The target was a DUF4369 domain-containing protein from Pedobacter.

Target sequence: MKHFIYLFLLCISSFTSLAQSIKFTIQGSLKDTKKAKFAYLTTLSHQVPISSDKLLMVTPIKDGKFNFRGTFELDNNTYQHAAVFIEERGNISKEELISKFGQLILITDREKNFKHIILEDIDLVIAEPDQMKTSRIASGGKQTRILYEWFAALRSKNGKLLDFVRKFPDAQMSLDAVAEASSGISPLNQDKLEAAFGSPKELYTLLSERLKKSEKGMALRKKIYHIK

Starting minibinder sequence: MEEEEEKEMNEFIQKLYKELIFIYNKLKKMKKTEKIEALLKLVERYLRWIIYLYLDPGATLKDYKDLYKDFKEDFEELAGA

This is the structural model for those sequences.
């Protein structure tokens, strides 16, 4: 039986690739600093298991501001999902966060809402620490903005995913979007899914030659065109 | 008032997610046939869609209701085939 995490990754795992790293500076400012004591940055999500390469940083909020600066090692991706959230406690562990992510509480608990981002240079303006989703990207966040366009395209359907890939043909996220759209298709739902999102072949054709020639792009092509 | 609308949305998301997780776990315990594998993949796809909507600051209650409707239609069609 295939695990949900295993099906999420479509590329052939290749450990001959050079490790890549990204530098990030994430800055936040708050209007209301009551009870906002600590800011957290994490790469933890619904993924299991917990590993030492998962990021969890904490910093005190001082004068309504906080800053995260560091370097993150990528495995086989060129971008990394992350989340920023505010808490009164400064001692929340990875294990506590995994417990919360594994429960429906984090999905439905608006008081514990986080701002989903891509790990990159980004400035956030936070009006309500209990409403982190409404935080504004004041500057930077190029990949984060592309991610939100991808989500909007998925929500909108009606050819919007084709428009998204056409707009960002050389973004790694577009390759991932095509891979996601290609998963979970069966003969019984194929016509419906392709009417909503476009066919995998249509989407793949829109990707840049650079992405098509990547290891992940070549593996995806084999899957989409049924090549052994 | 806005707080009450957000509470309604969060309750719907919780109900939706719990229902799909329940269905997934039931399917996982069944004998692996071609139909059961297809249903598992369908439920996995919709669970990811719920997460994508949850991460999207532009998502509304209607988006989740539409997703649930689409899931029900696809699931019934595949299960009845």
């Amino acid at each position: 039986m295939k695990h949900f995490i295993y099906l999420f990754l479509l590329c052939i795992s290749s450990f001959t690739s050079l490790a890549q790293s990204i530098k990030f500076t994430i800055q936040g400012s708050l209007k209301d600093t009551k009870k906002a004591k600590f800011a957290y940055l994490t790469t933890l999500s619904h993924q299991v298991p917990i590993s030492s390469d998962k990021l969890l940083m904490v910093t005190p909020i001082k004068d309504g501001k906080f800053n995260f600066r560091g370097t993150f090692e990528l495995d086989n991706n060129t971008y990394q999902h992350a989340a920023v959230f505010i808490e009164e406690r400064g001692n929340i562990s990875k294990e506590e966060l995994i417990s919360k992510f594994g429960q429906l509480i984090l999905i439905t608990d608006r008081e514990k809402n986080f701002k989903h981002i891509i790990l990159e240079d980004i400035d956030l303006v936070i009006a309500e620490p209990d409403q982190m989703k409404t935080s504004r990207i004041a500057s930077g966040g190029k990949q984060t903005r592309i991610l939100y366009e991808w989500f909007a395209a998925l929500r909108s359907k009606n050819g919007k995913l084709l428009d998204f890939v056409r707009k960002f043909p050389d973004a790694q996220m577009s390759l991932d979007a095509v891979a996601e759209a290609s998963s979970g298709i069966s003969p019984l739902n194929q016509d419906k899914l392709e009417a909503a999102f476009g066919s995998p072949k249509e989407l793949y054709t829109l990707l840049s030659e650079r992405l098509k020639k990547s290891e992940k792009g070549m593996a995806l092509r084999k899957k989409i065109y049924h090549i052994k | 008032m806005e707080e009450e609308e957000e509470k309604e949305m969060n309750e719907f998301i919780q109900k939706l997610y719990k229902e799909l997780i329940f269905i997934y776990n039931k399917l996982k315990k069944m004998k692996k046939t071609e139909k059961i594998e297809a249903l598992l993949k369908l439920v996995e796809r919709y669970l990811r869609w719920i997460i994508y909507l949850y991460l999207d600051p532009g998502a509304t209650l209607k988006d989740y209701k539409d997703l649930y409707k689409d899931f029900k239609e696809d699931f019934e069609e595949l299960a009845g085939a």

All structures were computed, and every effect on binding reflects a prediction of the interface rather than a measurement.

The first mutant, E44K/R45K/A59R, was predicted to be strongly deleterious relative to the starting design. Binder Arg45, in helix 2, had hydrogen-bonded to the backbone of target Ser183 and lain against Leu193, whereas binder Glu44 and Ala59 had made little or no contact. The mutant could not be placed reliably on the target, and no single mutation could be blamed.

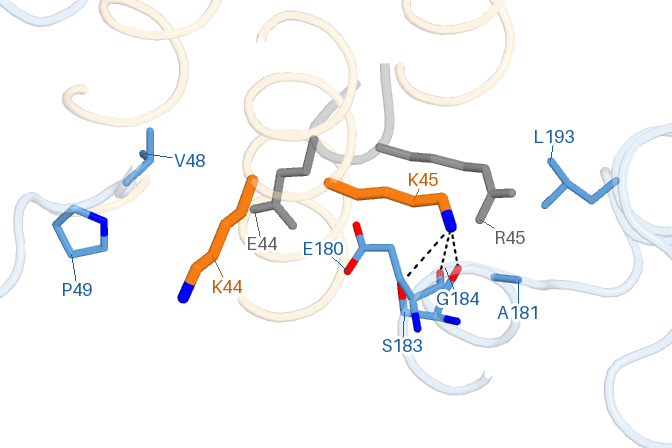
R45K and E44K near target Glu180, Ser183 and Leu193, with old side chains in gray, new ones in orange and target residues in blue. Each close-up shows one of several predicted models, with close polar atoms joined by dashes; some don't hold up in repeat predictions, and the text doesn't count them.

W49L was predicted to improve binding and became the running best. In helix 2 of the binder, Trp49 had rested against target Leu154 and Phe197; leucine kept only Leu154. Binder Arg45 meanwhile gained a hydrogen bond to the backbone of target Ala181, suggesting that removing the bulky indole let neighboring residues settle more favorably.

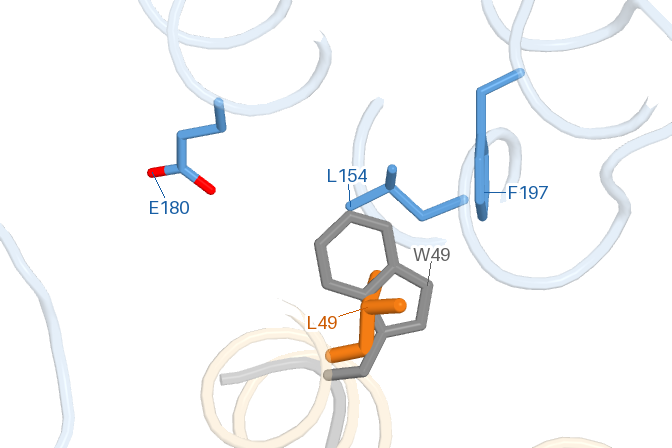
W49L with target Leu154, Glu180 and Phe197.

Y52V came out behind the running best in the prediction. Binder Tyr52, also in helix 2, had combined packing against target Phe151 and Leu154 with a hydrogen bond to Glu180. Valine retained those hydrophobic partners and touched target Arg155, but the hydrogen bond disappeared and the binder shifted, drawing its Tyr54 and Leu55 away from target Phe114. The short, branched side chain probably filled the site less well than a ring.

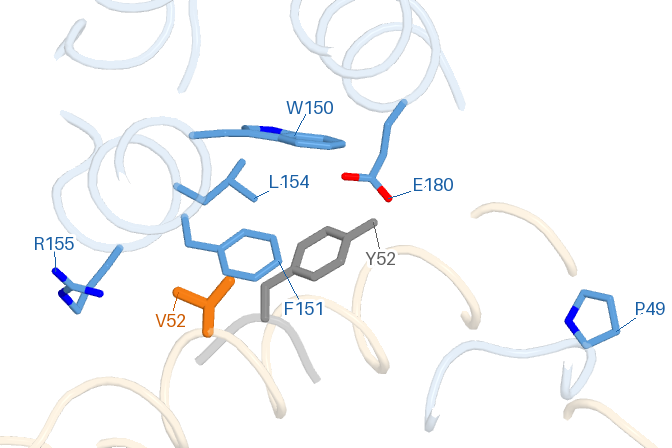
Y52V with target Phe151, Leu154, Arg155 and Glu180.

The combination E6N/Q14W/K41T was predicted to impair binding. All three binder positions had been marginal to the interface, and Asn6 and Thr41 added no firm contact. Trp14, in helix 1, settled against target Leu104 and Thr108, but binder Arg45, Ile51 and Pro57 lost packing with target Ala181, Gln47 and Lys133, respectively. The added hydrophobic surface apparently did not offset the other changes.

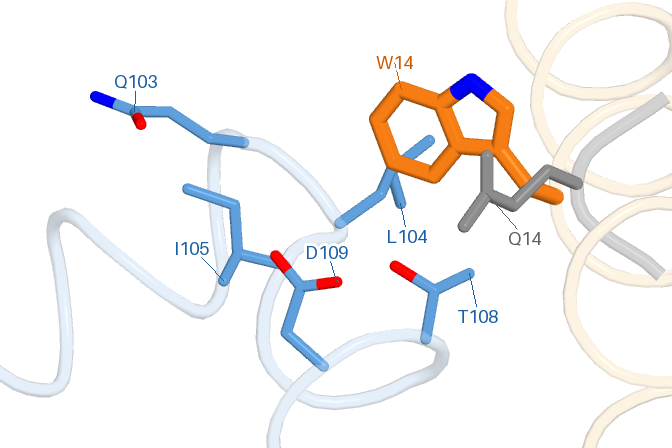
Q14W with target Leu104, Ile105 and Thr108.

For Q14N/Y17L/D56T, the prediction was strongly deleterious. Binder Gln14 had only grazed the target, but Tyr17 had anchored helix 1 against target Leu104. Binder Asp56, in the loop after helix 2, had contacted target Phe151 and formed a salt bridge with Arg155. No dependable binding mode emerged for the mutant; loss of the ring or of the charge could have contributed.

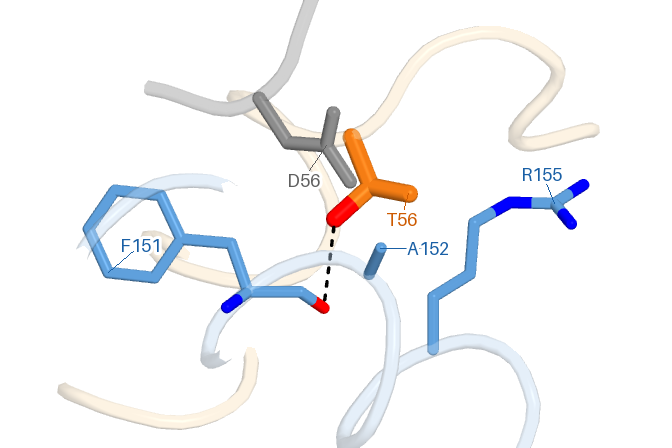
D56T with target Phe151, Ala152 and Arg155.

R45K/D56E/D70S fell far behind in the prediction. Binder Lys45 kept backbone hydrogen bonds to target Glu180 and Ser183 and added a salt bridge with Glu180, though it lost Ala181 and Phe197. Binder Glu56 preserved the pairing with target Arg155, while Ser70, in helix 3, gave up the aspartate's salt bridge with target Lys157. With so much retained, the contacts did not readily explain the size of the drop.

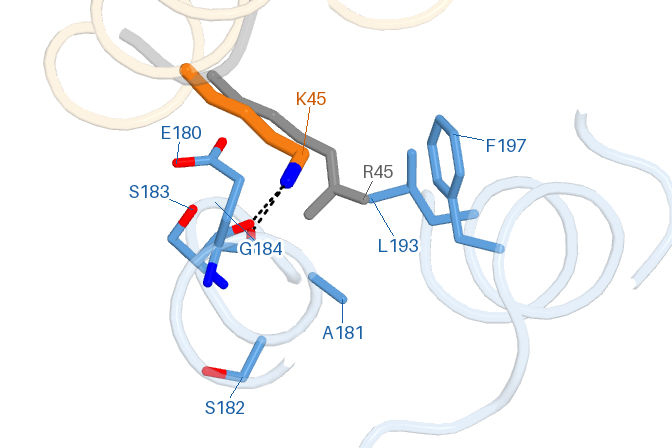
R45K with target Glu180, Ala181, Ser183, Leu193 and Phe197.

L49Q was predicted to be beneficial and was carried forward. Binder Leu49 had leaned on target Leu154, which glutamine only brushed, so no new contact accounted for the gain. Together with W49L, the result suggested that this position did not need a large hydrophobe, perhaps because it lay near charged target Glu180.

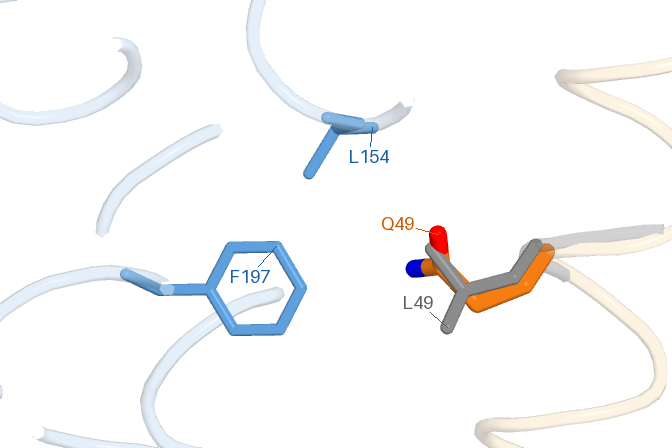
L49Q with target Leu154 and Phe197.

K41S/L55N/D74M came out ahead in the prediction and became the running best. Binder Ser41 hydrogen-bonded to the backbone of target Gly184, which lysine had merely skimmed. At the end of helix 2, binder Asn55 gave up leucine's contact with target Phe114, stayed against His116 and Phe151, and added a hydrogen bond to His116. In helix 3, binder Met74 traded a salt bridge with target Lys192 for packing against Asn189, Lys192 and Leu193. Each change was chemically plausible, but their contributions were not separated.

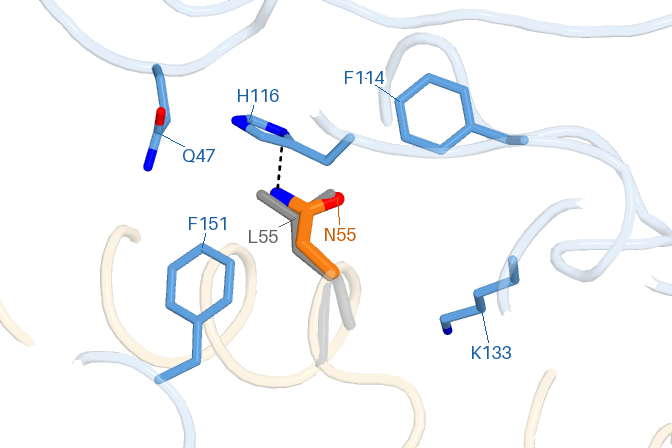
L55N with target Phe114, His116 and Phe151.

On this background, R45K alone was predicted to be neutral and was not retained. Binder Arg45 had hydrogen-bonded to the backbone of target Ala181 and Ser183; lysine instead engaged Glu180 and Ser183, formed a salt bridge with Glu180, and lay against Leu193 and Phe197. Either long, cationic side chain seemed to suit the site. This made R45K a less likely sole cause of the earlier drops, although those backgrounds differed.

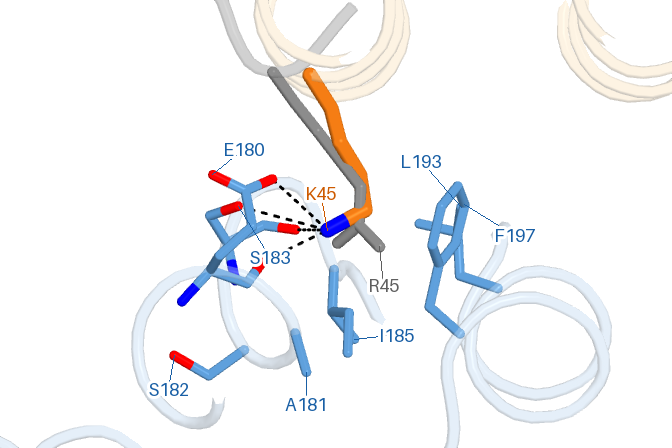
R45K with target Glu180, Ser183, Leu193 and Phe197.

Binding was predicted to be impaired by Y17F/Y54F/G58E. Binder Phe17 kept target Leu104 and added Ile107. Binder Phe54, in helix 2, also met target Ile107, but lost the tyrosine's contact with Glu111 and its own backbone hydrogen bond to Lys133. In the following loop, binder Glu58 formed a salt bridge with target Arg155, which glycine had scarcely reached. The lost hydrogen bond or altered loop geometry may have outweighed these additions.

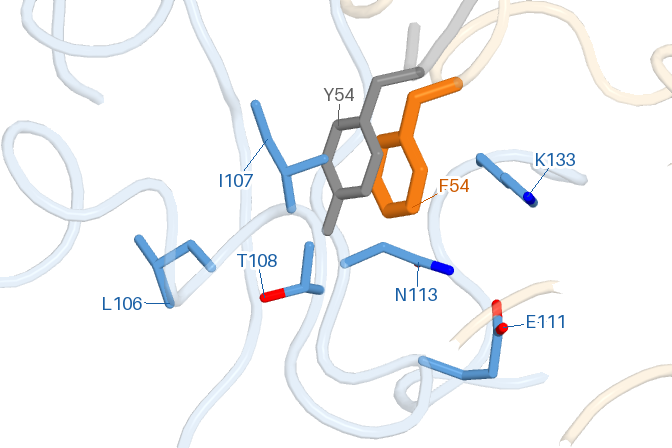
Y54F with target Ile107, Glu111 and Lys133.

By itself, Y54F made no appreciable difference in the prediction and was not kept. The binder's ring moved from target Glu111 to Leu106, and its backbone hydrogen bond to Lys133 survived. The hydroxyl thus appeared dispensable, pointing to Y17F, G58E or the combination as the source of the preceding loss.

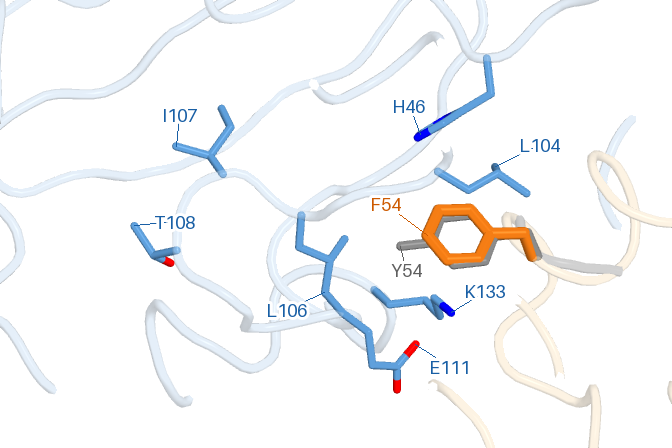
Y54F with target Leu106, Glu111 and Lys133.

Y52V/L53E/G58Q was predicted to be deleterious. Binder Glu53 added a salt bridge to leucine's contact with target Arg155, while Gln58 remained peripheral. Binder Val52 lost the tyrosine's interactions with target Glu180, Asn55 parted from target His116, and Arg48 lost its hydrogen bond to target Ser183. The outcome was consistent with Y52V alone, although the other mutations may have contributed.

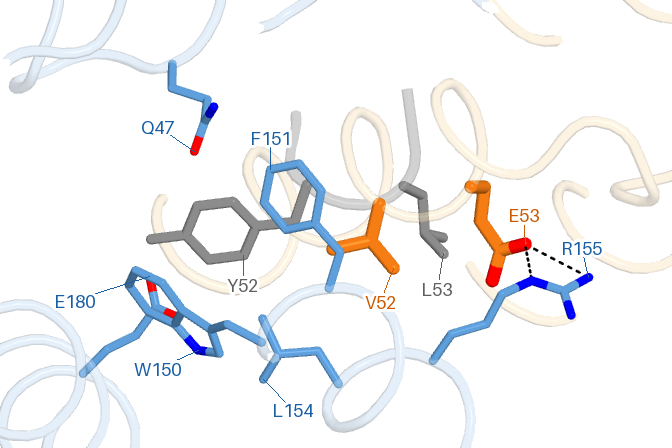
Y52V and L53E with target Phe151, Leu154, Arg155 and Glu180.

A81P was neutral in the prediction, leaving the running best unchanged. The binder's C-terminal alanine had only glanced off target Leu188, and proline made no persistent contact. This end of the chain probably contributed little.

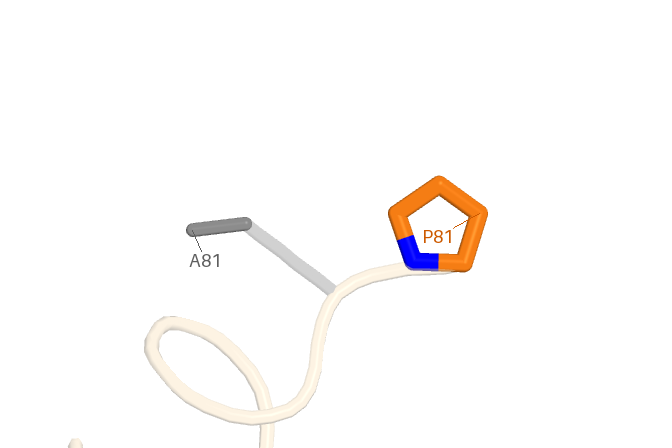
A81P, with the old binder overlaid on the new pose and no target residue near enough to be drawn.

The single mutation G58N was predicted to impair binding. Glycine and asparagine at this binder loop position both made only slight contact with target Arg155, so the contacts offered no explanation. Every mutant replacing Gly58 had fallen behind, suggesting that the loop relied on glycine's backbone freedom.

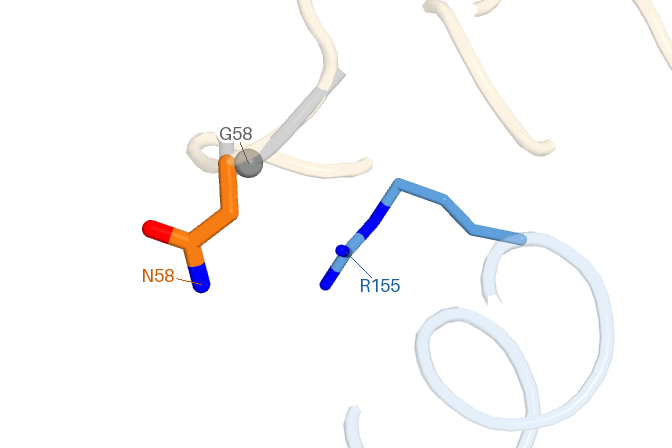
G58N with target Arg155.

R45Q came out behind in the prediction. Binder Gln45 still hydrogen-bonded to the target backbone, at Glu180, Ala181 and Gly184, but lost arginine's interactions with Ser183 and Leu193. Binder Asp70 also lost its salt bridge with target Lys157. Since lysine had been tolerated, positive charge or reach probably mattered beyond hydrogen bonding alone.

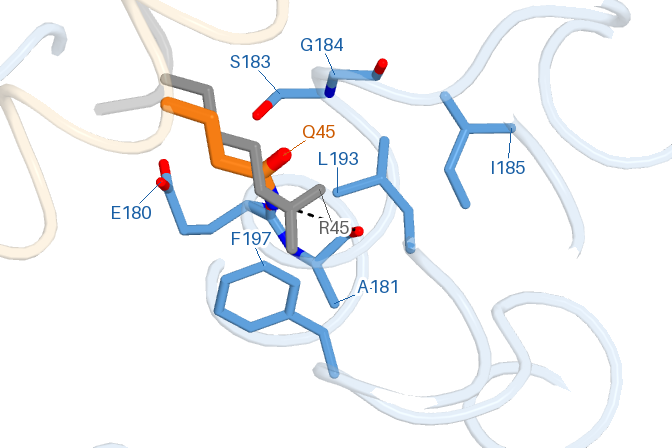
R45Q with target Glu180, Ala181, Gly184 and Phe197.

R45K/Y52F/D66E was predicted to leave binding essentially unchanged and was not adopted. Binder Lys45 again paired with target Glu180, and position 66, in helix 3, stayed clear of the target. Binder Phe52 lost the hydrogen bond to target Glu180 but remained against Phe151, Leu154 and Glu180 and added Trp150. Set beside Y52V, this suggested that the ring mattered more than the hydroxyl. The salt bridge between binder Asp70 and target Lys157 also disappeared, with no net penalty.

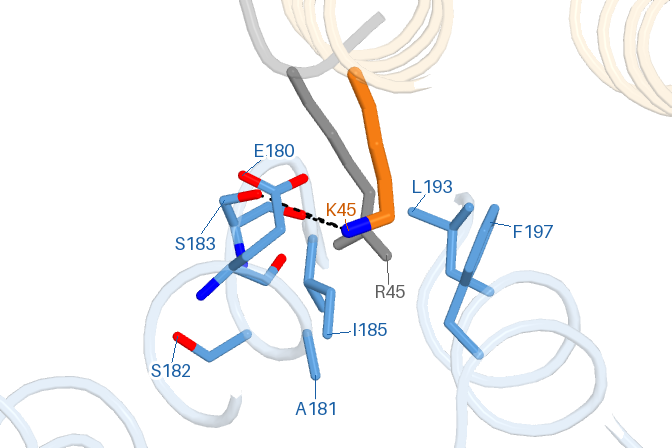
R45K with target Glu180, Ser183, Leu193 and Phe197.

D56G was predicted to impair binding severely. Binder Asp56 had lain against target Phe151 and Arg155 and formed a salt bridge with the latter; glycine kept only a faint contact with Phe151. A new hydrogen bond from the backbone of binder Gly58 to target Arg155 did not compensate. Mutants containing threonine or glutamate at position 56 had also fallen far behind, so aspartate's charge and short reach may both have mattered, although only the glycine substitution was examined alone.

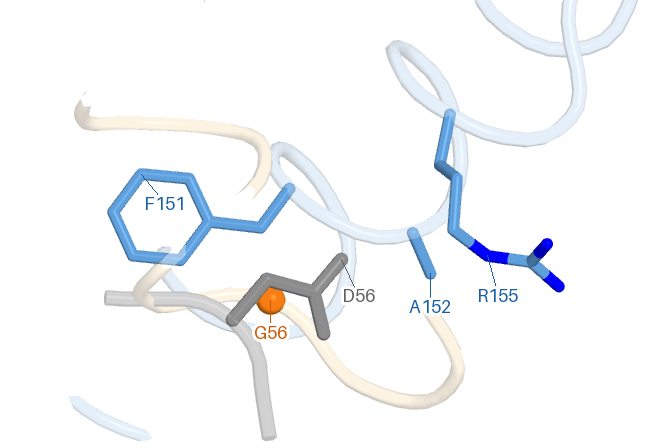
D56G with target Phe151, Ala152 and Arg155.

The best design overall carried K41S, W49Q, L55N and D74M. It came out far ahead of the starting design in the prediction, with a confidently modelled interface in which binder Gln49 hydrogen-bonded to target Glu180.

Final sequence: MEEEEEKEMNEFIQKLYKELIFIYNKLKKMKKTEKIEALLSLVERYLRQIIYLYNDPGATLKDYKDLYKDFKEMFEELAGA

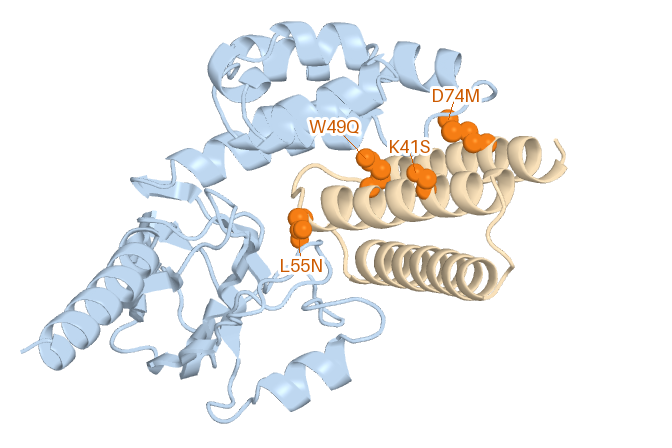
The final complex, with the target in pale blue, the binder in pale orange and side chains differing from the start as orange spheres.

The predictions favored an interface carried by binder helix 2 and the following loop. They preferred a long cation at binder position 45, facing the target backbone from Glu180 to Ser183; an aromatic ring at 52, against target Phe151 and Leu154; and aspartate at 56, paired with target Arg155. Glutamine was favored over larger or more hydrophobic residues at binder position 49, and either tyrosine or phenylalanine served at 54. Binder Ser41, Asn55 and Met74 were favored as a set, offering hydrogen bonds to target Gly184 and His116 and packing around Leu193. Binder Arg48 paired with target Glu180 and binder Tyr17 lay against target Leu104, but neither was mutated alone. The predictions argued against tryptophan at binder position 49, glutamine at 45, valine at 52 and replacing Asp56 or Gly58, and extra salt bridges to target Arg155 did not rescue the mutants that carried them.